# Fitting an antibody to the charged surface of a DUF3892 protein

This site asks a binder to satisfy several kinds of chemistry at once. The target, a DUF3892 domain-containing protein from Pseudomonadota, presents acidic loops, basic side chains, histidine rings and exposed backbone. Covering such groups strips away their water, so an antibody has to offer suitable partners in return. All structures and binding outcomes described here come from computation, not measurement.

Target sequence: MADFGITAVRYNSSKTHIDYVQVRQDLPDAFGPPRTVSRAFVADLIRMGKASFQTWTMNTSTNKWNVGAHVHVIDGEYLTTDRNSTKRDNLGNLPQF

Starting antibody Fv: VH: QVQLVQSGAEVKKPGASVKVSCKGSGYTFTDYYMHWVRQAPGQRLEWIGEIDPQNGYTKYNQKFKGRVTLTVDISASTAYMELSSLRSEDTAVYYCAREEGDYSGSFDIWGQGTLVTVSS VL: DVVMTQSPLSLPVTPGEPASISCRSSQSLLKKGRDPQVNWYLQKPGQSPQLLIYGVSNRASGVPDRFSGSGSGTDFTLKISRVEAEDVGVYYCMQVFRRQMTFGQGTKVEIK

This is the structural model for those sequences.
């Protein structure tokens, strides 16, 4: 029941971390349009307790989103869904854009 | 071994407040959202709200808007639910429940429940 | 608000027979672009609720395969292929829709 879903990721050129994410707002009757947002800003919102995020993956058979795990911050500014991992910016197999 | 242990039963008068505690053990407390759910006698379960212990993020059921406050004490691995301006219809068993981290709305571990009785 | 209505509210059973519990929502849980999220819980006598089914049809860890969930839209079903004595208690469906969680009234399953 997060405020936003993260639907895609854009890595930096060396693929060492995520630069940008694509997010959509979870509105009462619909999903908001896709927005490109910096990873660092998302981390700021999560760390401040101002917004919640979950990963959303597309079920290509139904063209519907599956709601995934809650997104948390690791090492101050990186994103993860694996709270027991040292892996920065590990949001699973989200598409790249 | 994962457990949620809640504080004991409470008897309150209308207009008072109650604060129920929920101590988590056997897991990393800050890794999982905590939820609160209540059940009045003979009634369905009712979701109250959620808190992320890592950062204090909260969301509440609109029904309880302005009367409920969820907090945590990370050092004590303890979540709290405070309900103010108590009414007789707030008499219920109050549960804390841990959200499983990989699927939204899935509560895999529940506390034993705390009976709160509101009567004059 | 979404209202979840369970049927029946009381279900006396004979061990070894199948059982079926219906849960209907007041609004379609087919939000544009989203799969439905319906969970089932069992509250055994004197215990806290325990998760049985999540995401309409997925069994939680340790739940026997005699439990199954199905449904879409407004209609969801929990089935027990062969009821055992340990299955007695109150069954609740729960939905996650429009960023809220709503439970059904419960279905009390008890031995005849």

Numbering runs sequentially along each chain, without an antibody numbering scheme. Antibody residues are marked heavy or light, and all others belong to the target. Each trial is compared with the parent, the best design up to that point.

## CDR-L3 and CDR-H2 around the target's N-terminus

Trial 1 makes the mutation light Q100→I in CDR-L3, where the glutamine has no lasting contact with the target. Predicted binding is essentially unchanged, and the parent stays. Isoleucine finds no partner either, which probably explains the indifference, although heavy K59 loses its hydrogen bond to the M1 backbone.

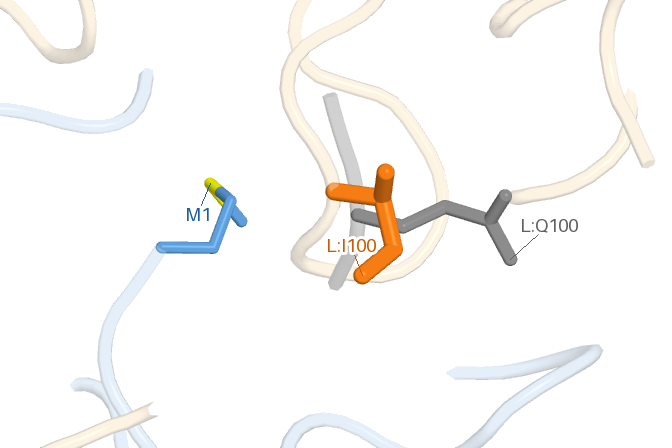
Light Q100→I near target M1, with the old side chain in gray, the new one in orange and the target in blue. Dashes in these pictures mark polar contacts in a single prediction; the text goes by what most predictions agree on, which may be fewer bonds.

Trial 2 combines heavy N55→S and heavy Y57→F in CDR-H2. The asparagine hydrogen-bonds to the backbone of helix residue I46 and rests against G49. The tyrosine lies across G49 through S52 and hydrogen-bonds to D3 and S52. The pair is predicted to impair binding and is dropped. The variant cannot be placed reliably on the target. Serine may be too short to reach, and phenylalanine lacks the hydroxyl, but their effects cannot be separated.

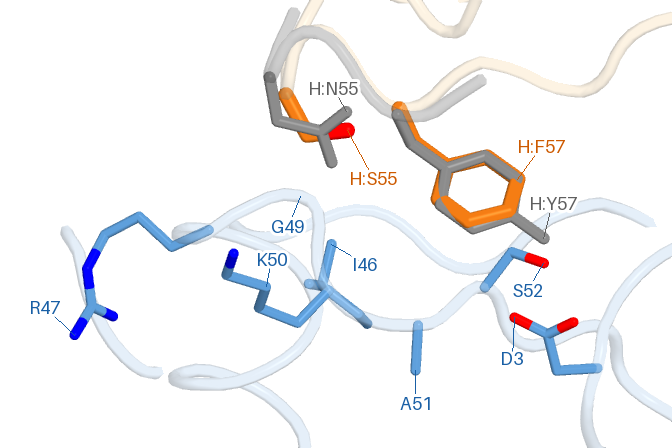
Heavy N55→S and Y57→F with target D3, I46, R47 and G49 through S52.

In trial 3, heavy Q54→E replaces a glutamine lying against H72, and light R99→K replaces an arginine that touches D26 and forms a salt bridge with D3. The predicted effect is neutral, so neither is kept. The glutamate pairs with R83 and the lysine retains the D3 bridge, while heavy D31 loses its backbone hydrogen bond to R83. These changes may offset one another.

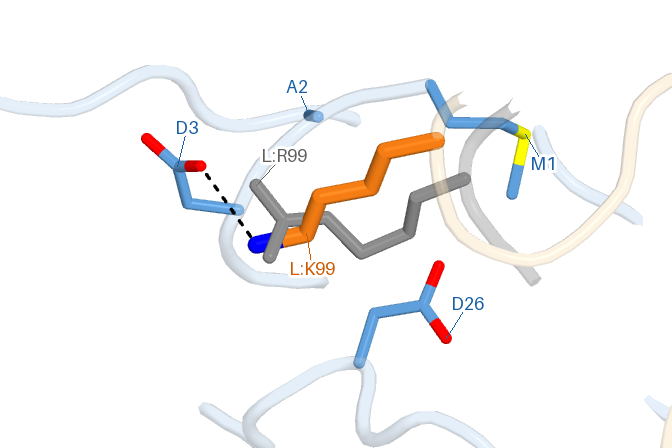
Light R99→K beside target M1, A2, D3 and D26.

Trial 4, light R98→N, removes an arginine that leans on P28 and pairs with D29. The variant matches the parent in silico and is set aside. Asparagine stays against P28 and hydrogen-bonds to its backbone, perhaps compensating for the lost salt bridge. Heavy-chain contacts around R83 also rearrange.

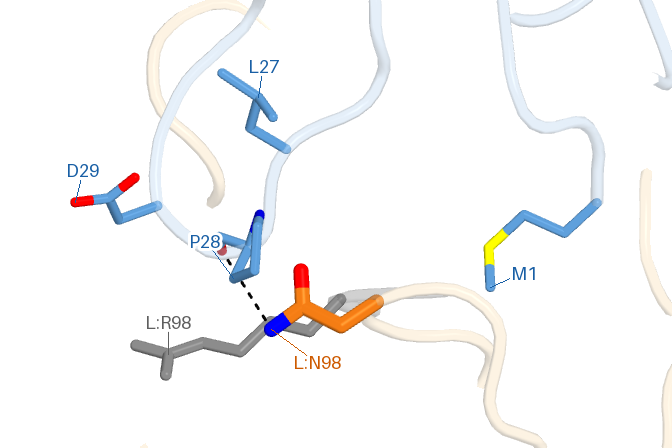
Light R98→N beside target M1, L27, P28 and D29.

Trial 5 tests heavy Y57→K, replacing the ring that covers G49 through S52 and the hydroxyl that reaches D3 and S52. Predicted binding is weaker, and tyrosine stays. No dependable model of the complex emerges. Although lysine could in principle pair with D3, a flexible chain probably substitutes poorly for a flat ring with a polar tip.

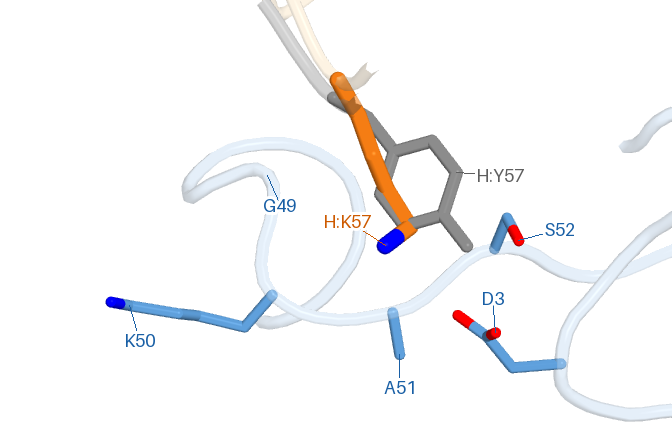
Heavy Y57→K with target D3 and G49 through S52.

## CDR-H1 and CDR-L1 on the flanks of the site

Trial 6 introduces heavy Y32→Q in CDR-H1, where the tyrosine only grazes R83. There is no clear predicted change, and the parent stands. Glutamine is just as loosely engaged, suggesting that the ring contributes little in this parent. Elsewhere, heavy Q54 gains a hydrogen bond to the V73 backbone.

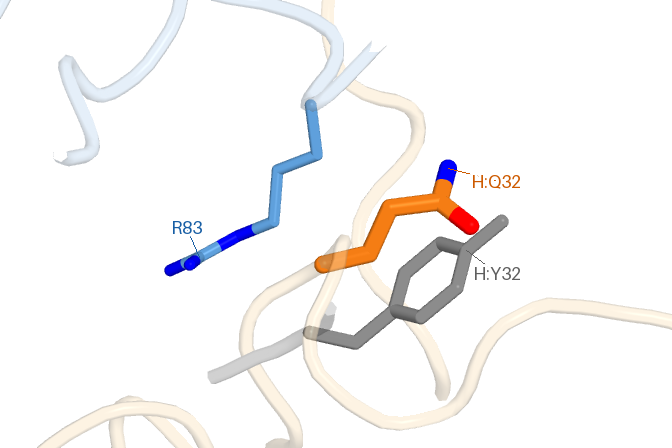
Heavy Y32→Q next to target R83.

Trial 7, light G33→Y, alters a CDR-L1 glycine whose backbone hydrogen-bonds to that of W65, a strand residue. Predicted binding holds level, so glycine remains. Tyrosine preserves the bond and settles against A30, F31 and W65, but light K31 loses contact with F31. The ring may largely be trading one contact for another.

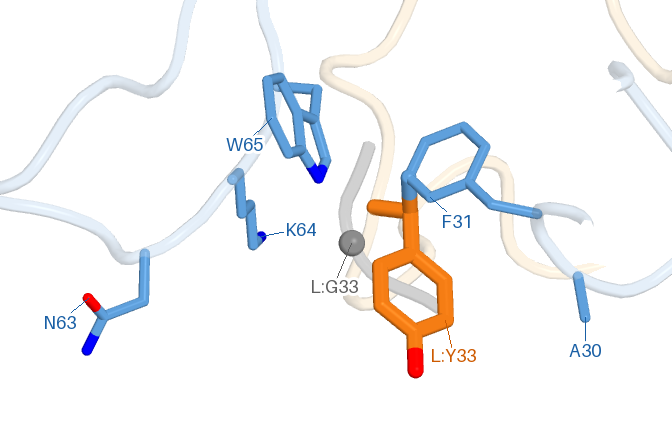
Light G33→Y among target A30, F31, K64 and W65.

Trial 8 makes light L30→D, at a leucine that just brushes K64. The mutation is predicted to improve binding, and this variant becomes the parent. Aspartate lies against K64 and forms a salt bridge with it. Nearby, light K32 takes over from light K31 in engaging D26 and the L27 backbone. A polar residue may suit this edge better than a hydrophobic one, though the trial does not show that the salt bridge itself is responsible.

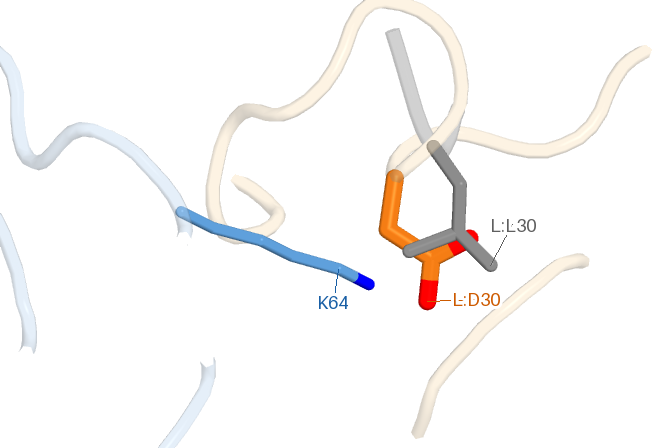
Light L30→D next to target K64.

In trial 9, heavy Y33→M removes a ring that sits against H70 and H72 in the current parent. The result is a large predicted loss, and the mutation is rejected. The bound arrangement is too uncertain to assign methionine any contacts. A plausible reading is that the histidines need a broad, rigid aromatic neighbor, which a thin, flexible thioether cannot imitate.

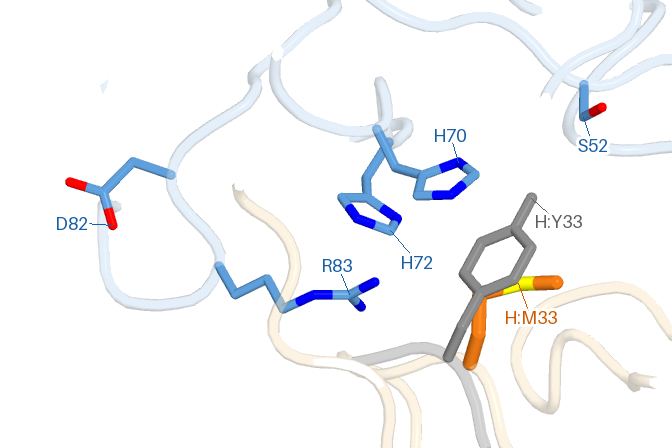
Heavy Y33→M with target S52, H70, H72 and R83.

Trial 10 tries light D30→Y, replacing the aspartate paired with K64. The variant underperforms in silico, so aspartate stays. Tyrosine still touches K64 but cannot form a salt bridge, and in CDR-L3 the bridges from light R98 to D29 and light R99 to D3 disappear. Like leucine, a bulky and mostly nonpolar side chain may sit poorly here, perhaps shifting how the light chain meets the target.

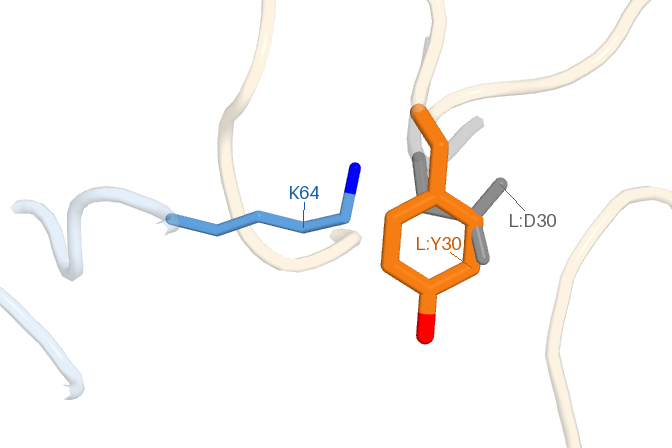
Light D30→Y next to target K64.

## CDR-H3 and the light-chain loops near M1 and K64

Trial 11 pairs heavy D102→S with heavy S104→R in CDR-H3. The aspartate forms a salt bridge with R83, while the original serine hydrogen-bonds to target Q54 and the M1 backbone. The predicted effect is strongly negative, and both are discarded. Heavy S102 only skims G68 and A69. Heavy R104 presses against target M1, Q54 and H70 and hydrogen-bonds to H70, while CDR-H2 loses contacts with H72. The missing charge pair, crowding by arginine, or both could be responsible.

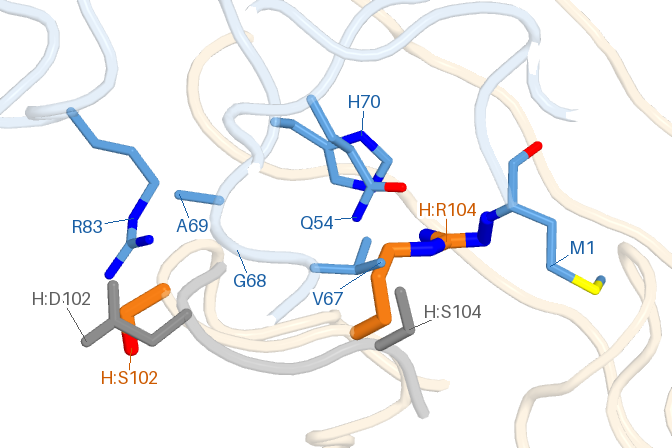
Heavy D102→S and S104→R among target M1, Q54, G68, A69, H70 and R83.

Trial 12 combines light D30→N, at the partner of K64, with light V96→T, at a valine resting on M1. Predicted binding is about the same, and the parent is retained. Both new side chains make only glancing contact with those residues, and light K31 resumes the D26 and L27 contacts in place of light K32. Losing the K64 salt bridge at no evident net cost hints that polarity matters more than charge at light position 30.

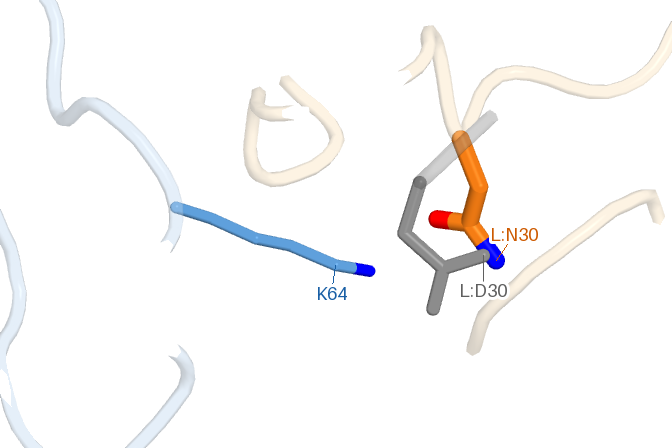
Light D30→N next to target K64.

Trial 13 brings together heavy G105→N and light R99→K. The glycine has no persistent target contact, while the arginine touches M1, D3 and D26 and forms a salt bridge with D3. This variant outperforms the parent in silico, and both mutations carry forward. The asparagine hydrogen-bonds to the M1 backbone. The lysine has no D3 bridge, instead lying against M1 and P28 and bonding to the backbones of A2 and D26.

Heavy E50 and heavy S104 also gain hydrogen bonds to the backbones of M1 and G68, respectively, while CDR-H2 loses contacts with H72 and a hydrogen bond to S52. Better pairing with exposed backbone may explain the gain, but neither mutation is tested alone, so neither can claim it.

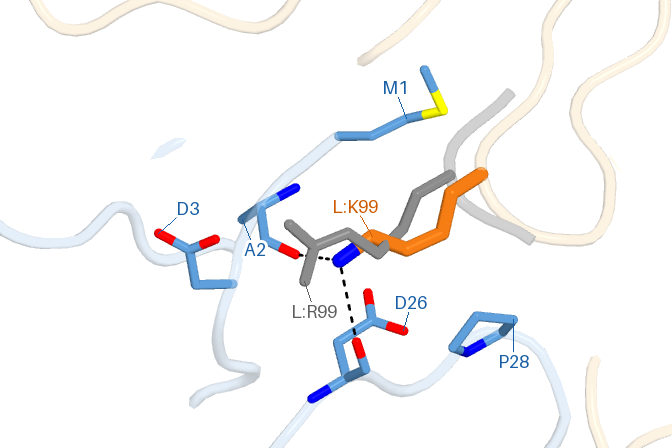
Light R99→K among target M1, A2, D3, D26 and P28.

Trial 14 reverses a charge with light D30→K. In this parent, the aspartate rests against K64, forming both a salt bridge and a hydrogen bond from its own backbone. The predicted effect is negligible, and aspartate is kept. Lysine scarcely reaches K64. Its tolerance again suggests that this position favors a water-friendly side chain more than any particular charge.

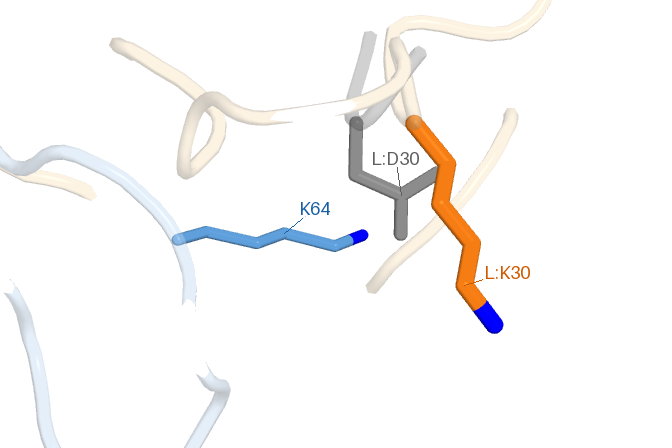
Light D30→K next to target K64.

## CDR-H1 and the loop around R83

Trial 15 makes heavy D31→S. The aspartate hydrogen-bonds to H72 through its backbone and to the N84 backbone through its side chain. Predicted binding is stronger, making this variant the parent. Serine keeps the H72 bond, nestles against R83, and hydrogen-bonds to both the R83 backbone and S85. A small hydroxyl probably fits this loop more closely than a carboxylate. The gain comes even though heavy T28 loses its bond to N84 and light D30 its salt bridge with K64.

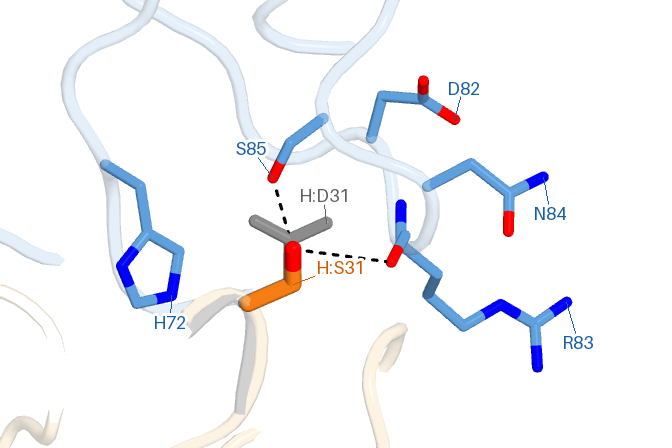
Heavy D31→S with target H72 and D82 through S85.

Trial 16, heavy S31→N, replaces the serine that engages H72, R83 and S85. It yields neither a predicted gain nor a loss, and serine remains. Asparagine touches and hydrogen-bonds to S85 but gives up the other contacts. The contacts alone do not explain why this costs so little.

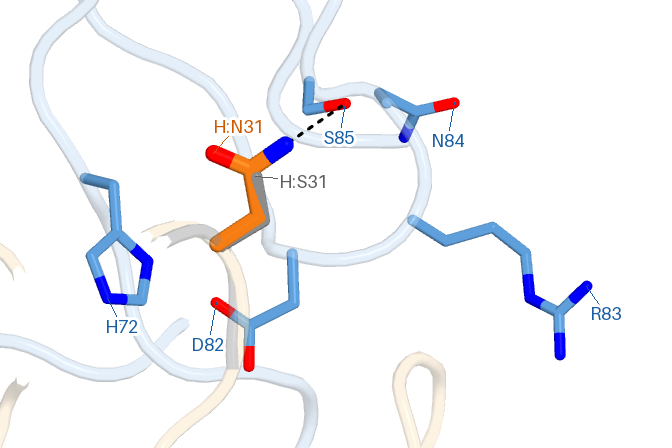
Heavy S31→N with target H72 and D82 through S85.

## The interface as a whole

The best design is the one from trial 15, carrying heavy D31→S, heavy G105→N, light L30→D and light R99→K. Its predicted binding is far stronger than that of the starting antibody, and its interface is modelled with confidence.

Final sequence: VH: QVQLVQSGAEVKKPGASVKVSCKGSGYTFTSYYMHWVRQAPGQRLEWIGEIDPQNGYTKYNQKFKGRVTLTVDISASTAYMELSSLRSEDTAVYYCAREEGDYSNSFDIWGQGTLVTVSS VL: DVVMTQSPLSLPVTPGEPASISCRSSQSLDKKGRDPQVNWYLQKPGQSPQLLIYGVSNRASGVPDRFSGSGSGTDFTLKISRVEAEDVGVYYCMQVFRKQMTFGQGTKVEIK

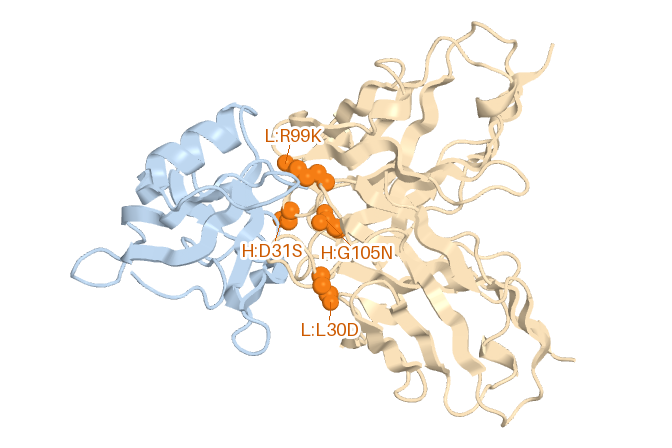
The final complex, with the target in pale blue, the antibody in pale orange and the side chains that differ from the start as orange spheres.

On the heavy chain, the predictions favor tyrosine at position 33, against H70 and H72, and at position 57, across G49 through S52 with its hydroxyl toward D3. They favor a small, neutral, polar residue at heavy position 31 beside the R83 loop. In CDR-H3, the preferred arrangement pairs acidic heavy E100 and D102 with R83 and keeps compact heavy S104 against target Q54 and G68.

On the light chain, the modelled interface uses light G33 and D35 to bond to the W65 backbone, and basic light K32, R34 and R98 to meet D26 and D29. Light position 30 is best kept hydrophilic, with no apparent need for a salt bridge. Light K99 and heavy N105 are favored as a pair near the target's N-terminus.

The predictions argue against leucine or tyrosine at light position 30, against flexible chains in place of heavy Y33 or Y57, and against the combinations of heavy N55→S with Y57→F and heavy D102→S with S104→R. Overall, they favor preserving the aromatic contacts and surrounding them with polar groups sized to reach the target's backbone.